# Binder substitutions at the strand and helix surface of the chaperone ShcA

The target was ShcA, a type III chaperone protein from *Pseudomonas*; the sequence used may be one domain of it. The binder was a minibinder of 66 residues.

Target sequence: MTDRLYKTVLADLSTSLTMQPLMFDDTGACDVVVDEEIALKVVVDPVFQRLLLIGLMDISPDLPLERLVSGALNPLFNDGPGLGWHAGSELYIGFKAIPREKVSVVTLKQAIAELVEWIKTWRDAH

Sequence of the starting design: MSKRLQIAEYVIVLLLLPEEYSKDLLKNIKESIKKLSDEDKEELRDDVKFYGGIFGDDEIEDKLFN

Folding the sequences together gives this model.
């Protein structure tokens, strides 16, 4: 059962953006498309009590190690999104987490915008 | 943080690495799993299955527990 806080925040986000109502599916995931271009997945993670935002980087899978390490460590140095590998698609993803105690419409909007902008920057550089 | 949750964090790291960079970490995680109680192993198995679905590796449970 998805936490009521997360359901409320997602509904308020939908209203705030004047979108069709967003809902978590039975696995705790919700797909969101931003700027008609970037598909994100918002996932409830009950193990670590957080929301996970995940988006496809849509960049070359032949990423040099230096770039891989820089992207993966971005959360540490800049408190921003991180880079990871998604084996099922054989493509890189960007991710960002919001701890449950910090989840709100404001923080979710900020995290979505931050992840989208970060992905676009990576796409333009590659 | 409990030992099981620490291992779950390393499983997420493992899942986010291209396969060519993950072999030693995989071995270390498997050794850590062997030290867990049977109850903690079963809870971790469920967590691993969940993260495998998110990060696109439907074989991760077999890799870690077999």
């Amino acid at each position: 059962m998805t936490d009521r806080l997360y359901k409320t925040v997602l509904a308020d986000l939908s209203t705030s953006l004047t979108m069709q109502p967003l809902m978590f599916d039975d696995t705790g995931a919700c797909d969101v498309v931003v700027d008609e271009e970037i598909a994100l997945k918002v996932v409830v993670d009950p193990v670590f009590q957080r929301l996970l935002l995940i988006g496809l980087m849509d960049i070359s899978p032949d990423l040099p190690l230096e770039r891989l390490v820089s992207g993966a460590l971005n959360p540490l140095f800049n408190d921003g999104p991180g880079l990871g590998w998604h084996a099922g698609s054989e493509l890189y993803i960007g991710f960002k987490a919001i701890p449950r105690e910090k989840v709100s419409v404001v923080t979710l909007k900020q995290a979505i915008a931050e992840l989208v902008e970060w992905i676009k920057t990576w796409r333009d550089a590659h | 943080m409990s030992k099981r949750l620490q291992i779950a964090e390393y499983v997420i790291v493992l899942l986010l690495l291209p396969e060519e960079y993950s072999k030693d970490l995989l071995k270390n995680i498997k050794e850590s799993i062997k030290k867990l109680s049977d109850e903690d192993k079963e809870e971790l198995r469920d967590d691993v299955k969940f993260y495998g679905g998110i990060f696109g590796d439907d074989e991760i449970e077999d890799k870690l527990f077999n």

Every structure and every verdict on binding described here was computed from a modelled interface, not measured.

## The site and the starting interface

The site on the target combined strands, a helix and connecting loops. Its nonpolar surface included Val43, Leu52, Ile54, Trp85, Ile93 and Phe95 on strands, Leu65, Leu68, Val69 and Ala72 on a helix, and Pro46, Val47 and Phe48 in a loop. Asp45 and Arg50 added charge, and the strand running through His86 into Ala87 and Gly88 offered backbone hydrogen bonds.

In the modelled starting complex, the binder's first helix placed Leu5, Ala8, Glu9 and Ile12 against the target's Phe48. Binder Pro18 and Tyr21 covered the target's helix. The binder's third helix brought Phe50 and Tyr51 to the Asp45 region, and its end, with the loop after it, paired with the target's backbone near Ala87.

Each variant was compared with the template, the best predicted design so far. A variant became the new template only if it ranked higher.

## Leucine 16 to isoleucine

Leucine 16, on the binder's first helix, packed on the target's Gly84 and Phe95, and its backbone hydrogen-bonded with that of Trp85. The substitution kept the side chain nonpolar but moved its branch point closer to the backbone.

The variant was a poorer predicted binder, by a clear margin. Isoleucine kept the backbone hydrogen bond and the contact with Phe95 but lost the one with Gly84. The branched shape probably suited this spot less well.

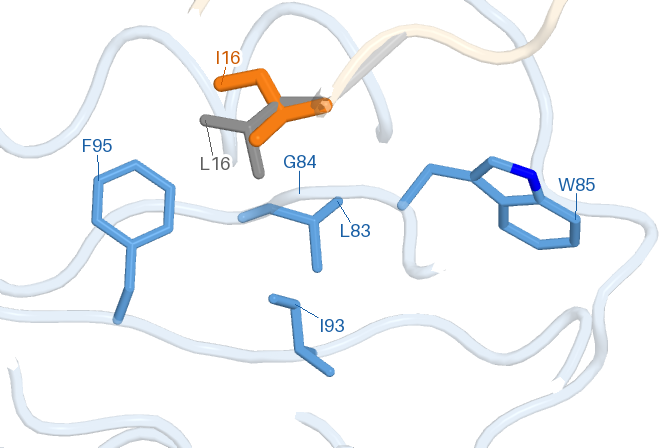
Close-up of leucine 16 to isoleucine, with the old side chain in gray, the new one in orange and target residues including Trp85 and Phe95 in blue. In every panel, a dashed line is a polar contact in that particular model; the text follows the consensus of the predictions, so the two can differ.

## Phenylalanine 50 to alanine

Phenylalanine 50, on the binder's third helix, lay against the target's Asp45 and Pro46. Alanine removed nearly all of that side chain.

Predicted affinity fell sharply. The model no longer placed residue 50 with confidence, so no new contacts can be described. A likely reason is the loss of a large nonpolar surface beside Pro46.

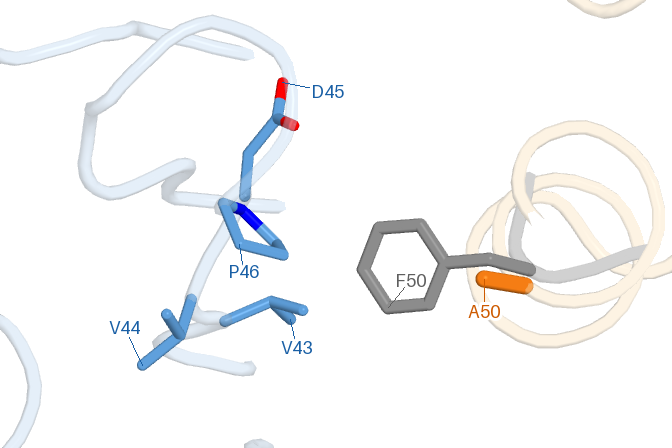
Close-up of phenylalanine 50 to alanine, with the target's Val43, Asp45 and Pro46 among the residues drawn.

## Glycine 56 to histidine

Glycine 56 sat in the loop after the third helix, where its backbone hydrogen-bonded with the backbone of the target's Gly88. Histidine introduced a bulky ring where there had been no side chain.

The variant ranked far lower than the template. The position of histidine 56 was uncertain in the model. The added bulk may have been hard to accommodate so close to the target's backbone.

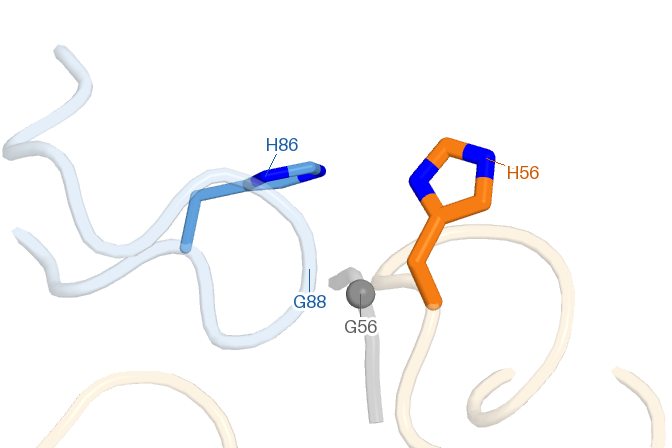
Close-up of glycine 56 to histidine, with the target's His86 and Gly88.

## Methionine 1 to isoleucine, leucine 5 to asparagine and phenylalanine 55 to glycine

Three substitutions came together. Methionine 1 made only marginal contact with the target's Phe48, while leucine 5 packed firmly on it. Phenylalanine 55, on the third helix, packed on the target's Ile93 and shared a backbone hydrogen bond with Ala87.

The predicted effect was strongly negative. None of the three new residues was placed reliably. Losing two nonpolar side chains, at 5 and 55, plausibly contributed, but the variant cannot show which change mattered most.

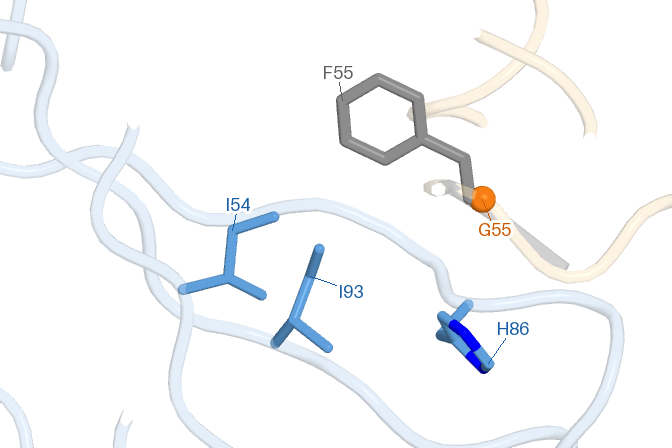
Close-up of phenylalanine 55 to glycine, with the target's Ile54, His86 and Ile93.

## Proline 18 to serine

Proline 18, in the loop after the first helix, packed on the target's Leu68 and Trp85. Serine is small and polar.

This was a much poorer predicted binder. Serine still touched Trp85 but no longer reached Leu68. A polar side chain probably suited this nonpolar pair less well than proline's ring.

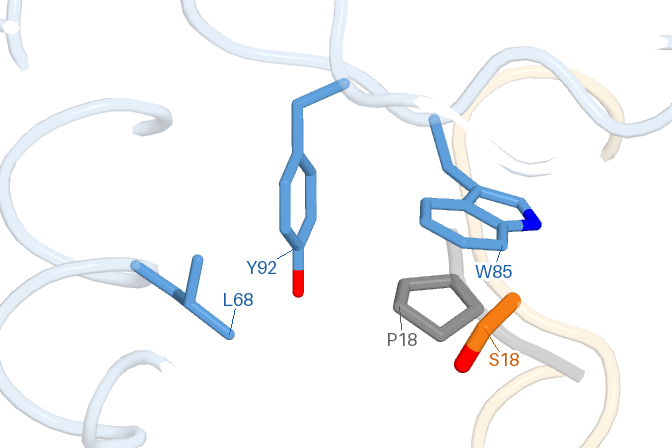
Close-up of proline 18 to serine, with the target's Leu68, Trp85 and Tyr92.

## Leucine 15 to tryptophan, tyrosine 21 to methionine and phenylalanine 50 to tyrosine

Leucine 15, on the first helix, only grazed the target's Trp85. Tyrosine 21, on the second helix, packed on Leu65 and Leu68 of the target, and phenylalanine 50 packed on its Asp45 and Pro46.

Predicted affinity dropped by a large margin. With all three new side chains left without a trustworthy placement, the model offers no contact-based explanation, and the effects of the substitutions cannot be separated.

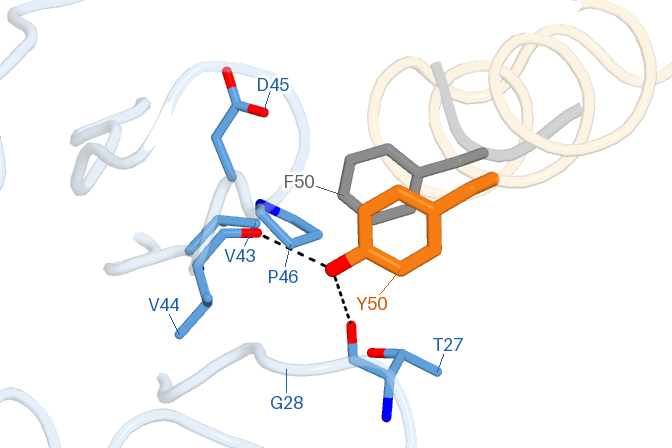
Close-up of phenylalanine 50 to tyrosine, with the target's Val43, Asp45 and Pro46 among the residues drawn.

## Isoleucine 12 to phenylalanine, isoleucine 54 to valine and aspartate 57 to asparagine

Isoleucine 12, on the first helix, packed on the target's Phe48. Isoleucine 54, on the third helix, packed on Val43, and its backbone hydrogen-bonded to His86 of the target. Aspartate 57, in the loop beyond, had no steady contact with the target.

The variant was a better predicted binder, and all three substitutions were carried forward in the new template. Phenylalanine 12 now packed on the target's Leu52 and Phe95. Valine 54 gave up the contact with Val43 but kept its backbone hydrogen bond. Asparagine 57 packed on Ala87, and the backbone of binder Phe55 gained a hydrogen bond with that of Gly88. The larger aromatic surface at position 12 may have helped, though this variant alone could not assign the credit.

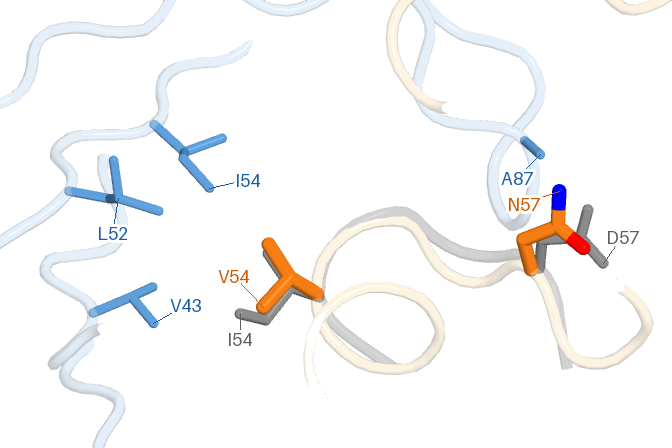
Close-up of isoleucine 54 to valine and aspartate 57 to asparagine, with the target's Val43, Leu52, Ile54 and Ala87.

## Methionine 1 to tyrosine, phenylalanine 12 to aspartate and tyrosine 51 to arginine

In this template, phenylalanine 12 packed on the target's Leu52 and Phe95, and methionine 1 lay at the edge of Phe48. Tyrosine 51, on the third helix, hydrogen-bonded to the target's Asp45 and packed on Asp45, Val47 and Phe48.

The variant ranked far below the template. The model settled on no dependable position for any of the new residues. Putting a charged aspartate where an aromatic ring had met nonpolar residues is one plausible cause, but the three effects remain entangled.

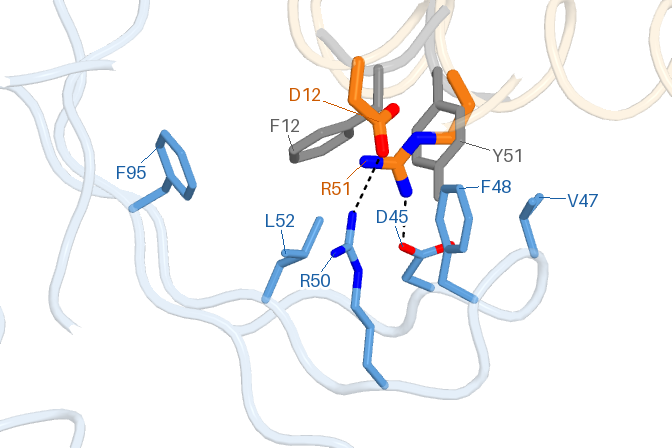
Close-up of tyrosine 51 to arginine and phenylalanine 12 to aspartate, with the target's Asp45, Phe48, Leu52 and Phe95 among the residues drawn.

## Asparagine 57 to lysine

Asparagine 57 packed on the target's Ala87 from the loop after the third helix. Lysine is longer and positively charged.

The predicted effect was negative, and large. Lysine still packed on Ala87, so the contacts do not explain the drop. The added charge may have been unfavorable here.

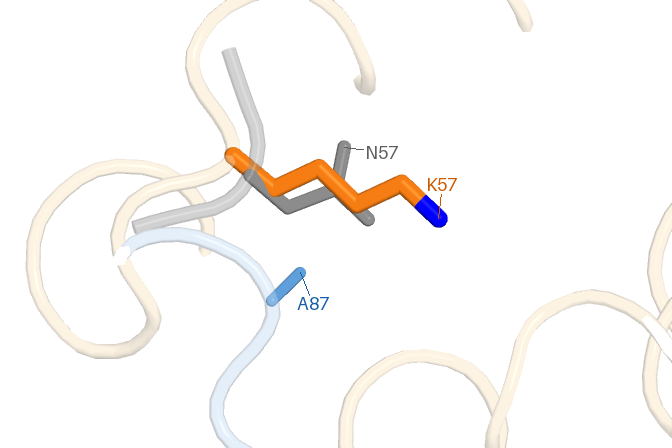
Close-up of asparagine 57 to lysine, with the target's Ala87.

## Leucine 17 to phenylalanine

Leucine 17, in the loop after the first helix, had only slight contact with the target's Trp85. Phenylalanine offered a larger, aromatic side chain.

Predicted affinity rose sharply, and the variant became the template. Phenylalanine 17 packed on Leu68, Val69 and Ala72 of the target's helix. Elsewhere, binder Tyr51 gained a hydrogen bond to Arg50, and the backbone of Gly56 gained one to His86. The backbone hydrogen bonds from Val54 to His86 and between Phe55 and Gly88 were lost. The likeliest reason for the gain was the new nonpolar contact with the helix.

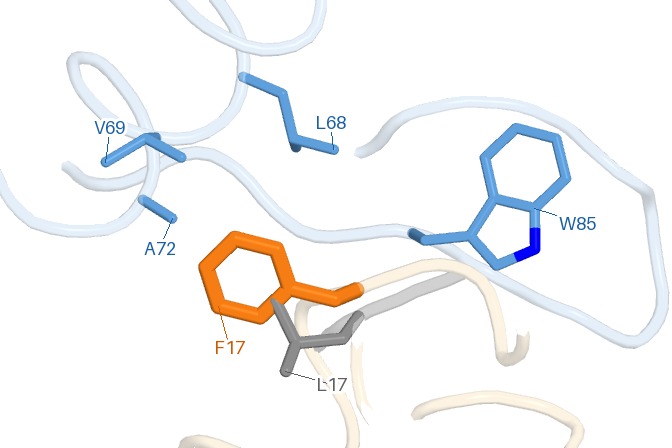
Close-up of leucine 17 to phenylalanine, with the target's Leu68, Val69, Ala72 and Trp85.

## Alanine 8 to asparagine

Alanine 8, on the first helix, packed its small side chain on the target's Phe48. Asparagine was larger and polar.

The variant was a far poorer predicted binder. Asparagine touched both Val47 and Phe48, so contact was not lacking, but binder Tyr51 lost its hydrogen bond to Arg50. A polar amide was probably a poor partner for these two nonpolar residues.

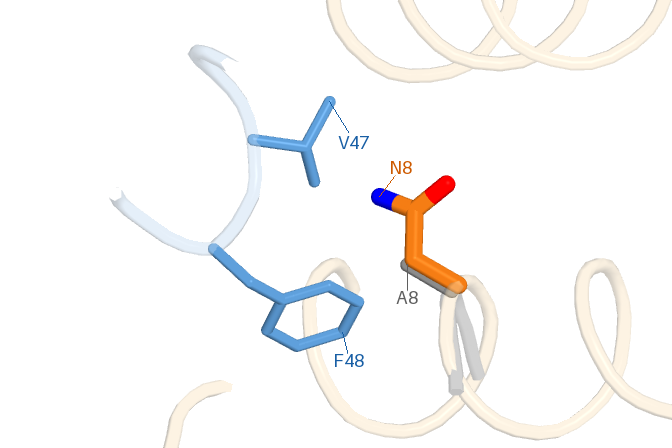
Close-up of alanine 8 to asparagine, with the target's Val47 and Phe48.

## Alanine 8 to tyrosine, leucine 16 to tyrosine and phenylalanine 50 to leucine

Alanine 8 packed on the target's Phe48. Leucine 16 now packed on Ala72, Gly84 and Phe95 while keeping its backbone hydrogen bond with Trp85, and phenylalanine 50 packed on Val43, Asp45 and Pro46.

The combination ranked far lower. The new side chains had no well-defined positions in the model. Two bulky tyrosines on one helix face may have crowded the interface, but no single substitution can be blamed.

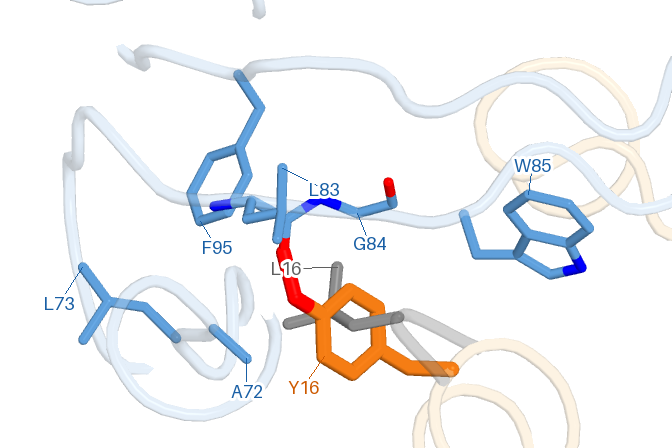
Close-up of leucine 16 to tyrosine, with the target's Ala72, Gly84, Trp85 and Phe95 among the residues drawn.

## Phenylalanine 12 to isoleucine

Phenylalanine 12 packed on the target's Phe95. This substitution restored the residue of the starting design at that position alone.

Predicted affinity fell by a large margin. Isoleucine 12 packed on Phe48 instead of Phe95, and the hydrogen bond from binder Tyr51 to Arg50 disappeared. The smaller side chain probably could not replace the aromatic contact with Phe95.

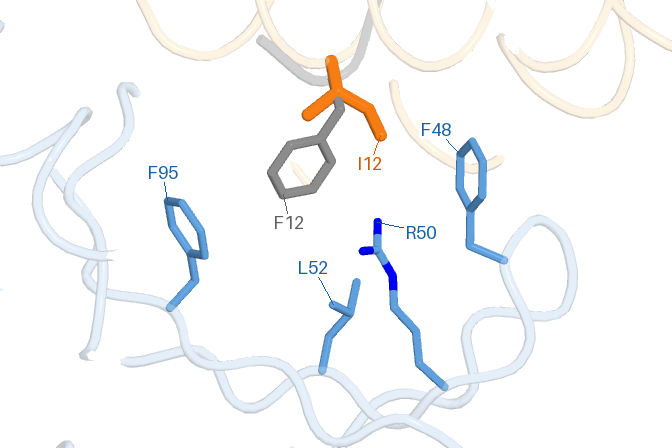
Close-up of phenylalanine 12 to isoleucine, with the target's Phe48, Arg50, Leu52 and Phe95.

## Tyrosine 21 to lysine

Tyrosine 21, on the second helix, packed on the target's Leu65 and Leu68. Lysine exchanged an aromatic ring for a flexible, charged chain.

The variant was much the poorer predicted binder. Lysine kept contact with Leu65 but not Leu68. The backbone hydrogen bonds from Val54 to His86 and between Phe55 and Gly88 returned, while that from Gly56 to His86 was lost. A charged group was likely ill suited to the two leucines.

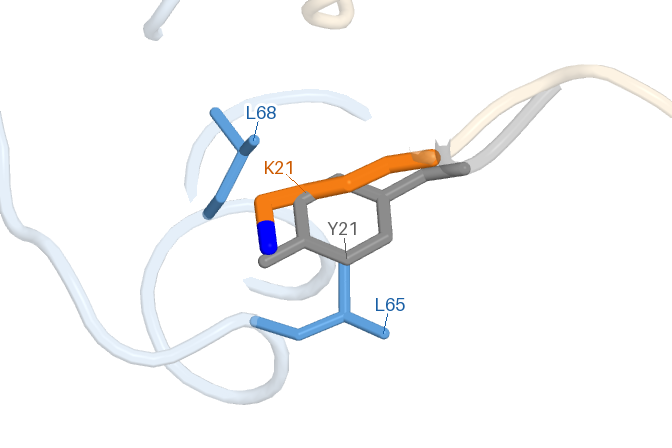
Close-up of tyrosine 21 to lysine, with the target's Leu65 and Leu68.

## Alanine 8, proline 18 and phenylalanine 50 to tryptophan

Three tryptophans were introduced at once. Alanine 8 had packed on the target's Phe48, proline 18 on Leu68 and Trp85, and phenylalanine 50 on Val43, Asp45 and Pro46.

The predicted effect was strongly negative. None of the tryptophans found a position the model could support. Excess bulk is a reasonable suspicion, without showing which site was least tolerant.

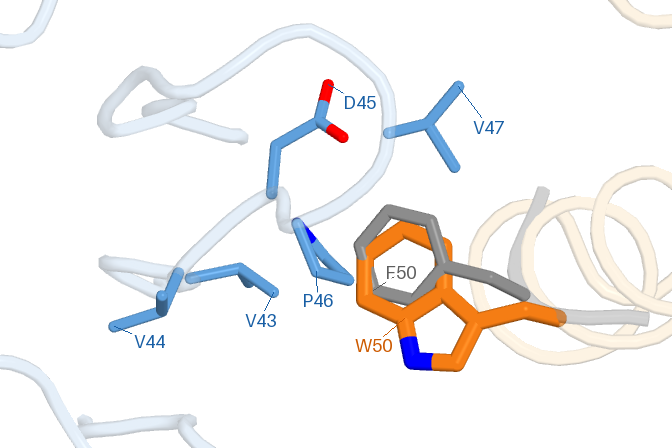
Close-up of phenylalanine 50 to tryptophan, with the target's Val43, Asp45, Pro46 and Val47 among the residues drawn.

## Alanine 8 to methionine

Alanine 8 again started from its contact with the target's Phe48. Methionine stayed nonpolar but was much longer.

The variant ranked far lower. Methionine 8 had little contact with Phe48, and neighboring contacts changed. Binder Met1 and Glu9 now packed on the target's Phe77, and the backbone of Glu9 hydrogen-bonded to Asn74. Glu9 lost Phe48, Phe12 lost Phe95 and Leu16 lost Gly84. The longer side chain may have displaced the first helix from its earlier fit.

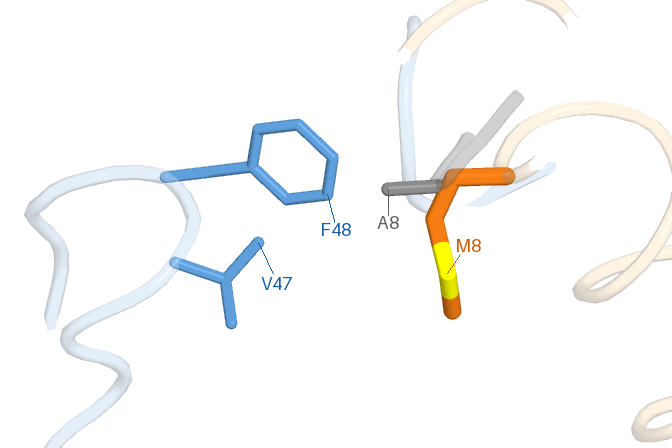
Close-up of alanine 8 to methionine, with the target's Val47 and Phe48.

## Leucine 5 to alanine

Leucine 5, near the start of the first helix, packed on the target's Phe48. Alanine remained nonpolar but was much smaller.

Predicted affinity dropped sharply. Alanine 5 had only a faint contact with Phe48, which suggests that the lost nonpolar surface mattered.

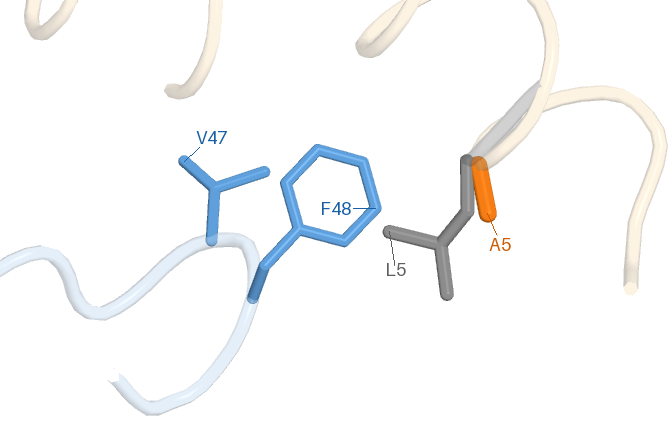
Close-up of leucine 5 to alanine, with the target's Val47 and Phe48.

## Phenylalanine 12 to isoleucine, aspartate 47 to glutamate and asparagine 57 to aspartate

Phenylalanine 12 packed on the target's Phe95, aspartate 47, on the third helix, on Val47, and asparagine 57 on Ala87.

This was a far poorer predicted binder. Isoleucine 12 moved to Phe48, glutamate 47 kept its contact with Val47, and aspartate 57 hardly met Ala87. Binder Pro18 lost Leu68, and the hydrogen bonds from Tyr51 to Arg50 and from the Gly56 backbone to His86 were gone. The isoleucine substitution had been strongly unfavorable by itself, so it probably contributed; the other two cannot be judged separately.

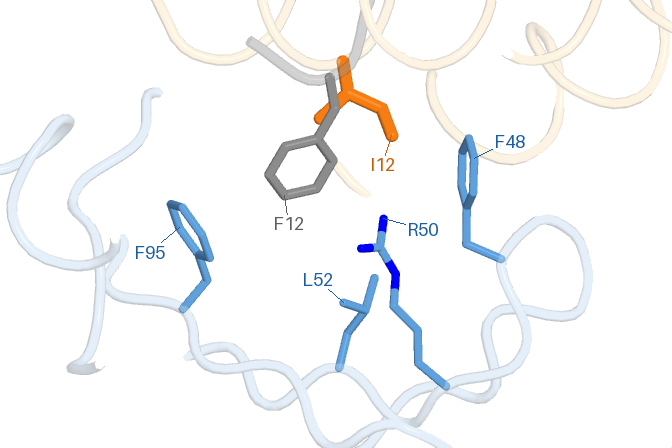
Close-up of phenylalanine 12 to isoleucine, with the target's Phe48, Arg50, Leu52 and Phe95.

## Valine 54 to asparagine

Valine 54, on the third helix, had slight contact with the target's Ile54 and His86. Asparagine was similar in size but polar.

The variant ranked far below the template. Asparagine packed on Ile54, yet the hydrogen bond from binder Tyr51 to Arg50 was lost. A polar amide against isoleucine was probably unfavorable.

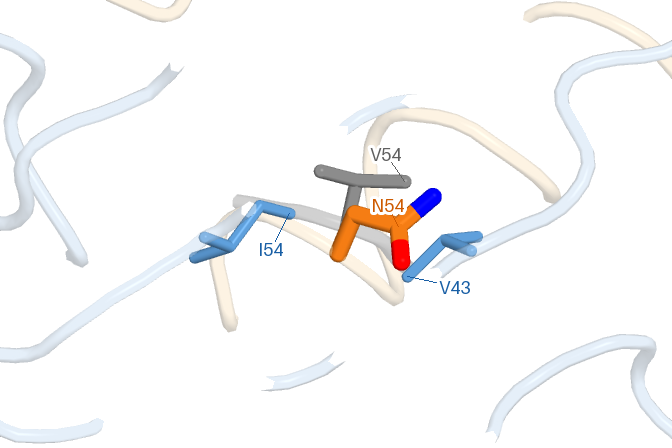
Close-up of valine 54 to asparagine, with the target's Val43 and Ile54.

## The final design

The best predicted binder overall was the template that carried phenylalanine 12, phenylalanine 17, valine 54 and asparagine 57. It ranked far higher than the starting design, and its interface was modelled with confidence.

Sequence of the final design: MSKRLQIAEYVFVLLLFPEEYSKDLLKNIKESIKKLSDEDKEELRDDVKFYGGVFGNDEIEDKLFN

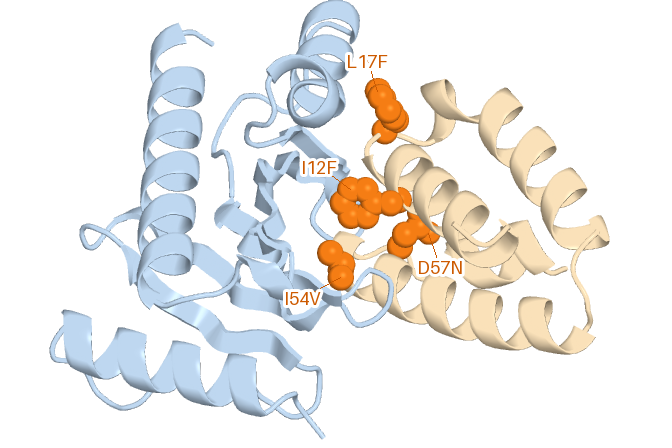
The whole final complex, with the target in pale blue, the binder in pale orange and the side chains that differ from the starting design as orange spheres.

## What this target wants from a binder

The predictions favor a first helix with a graded nonpolar face. Position 5 needs a side chain as large as leucine to cover the target's Phe48, whereas position 8 favors small alanine: asparagine and methionine each failed alone there. Position 12 favors phenylalanine, which reaches Phe95, over isoleucine. At position 16, leucine was preferred to isoleucine.

Against the target's helix, the predictions favor phenylalanine at 17, proline at 18 and tyrosine at 21. Together these cover Leu65, Leu68, Val69 and Ala72, with proline also meeting Trp85. Serine at 18 and lysine at 21 are best avoided.

On the third helix, phenylalanine 50 carries the contact with Val43, Asp45 and Pro46. Alanine was far worse there; tyrosine, leucine and tryptophan also failed, but only alongside other substitutions. Tyrosine 51 offers both packing and hydrogen bonds to Asp45 and Arg50, although its replacement was never tested alone. The same caution applies to phenylalanine 55, which packs on Ile93. Valine 54 is clearly favored over asparagine, but its advantage over isoleucine was never isolated.

Near Ala87 and Gly88, the predictions favor glycine at 56 and asparagine rather than lysine at 57. The broader lesson is to match nonpolar surface with nonpolar side chains of the right size and to preserve backbone pairing. Contact alone is not enough: several poorer variants still touched the same target residues.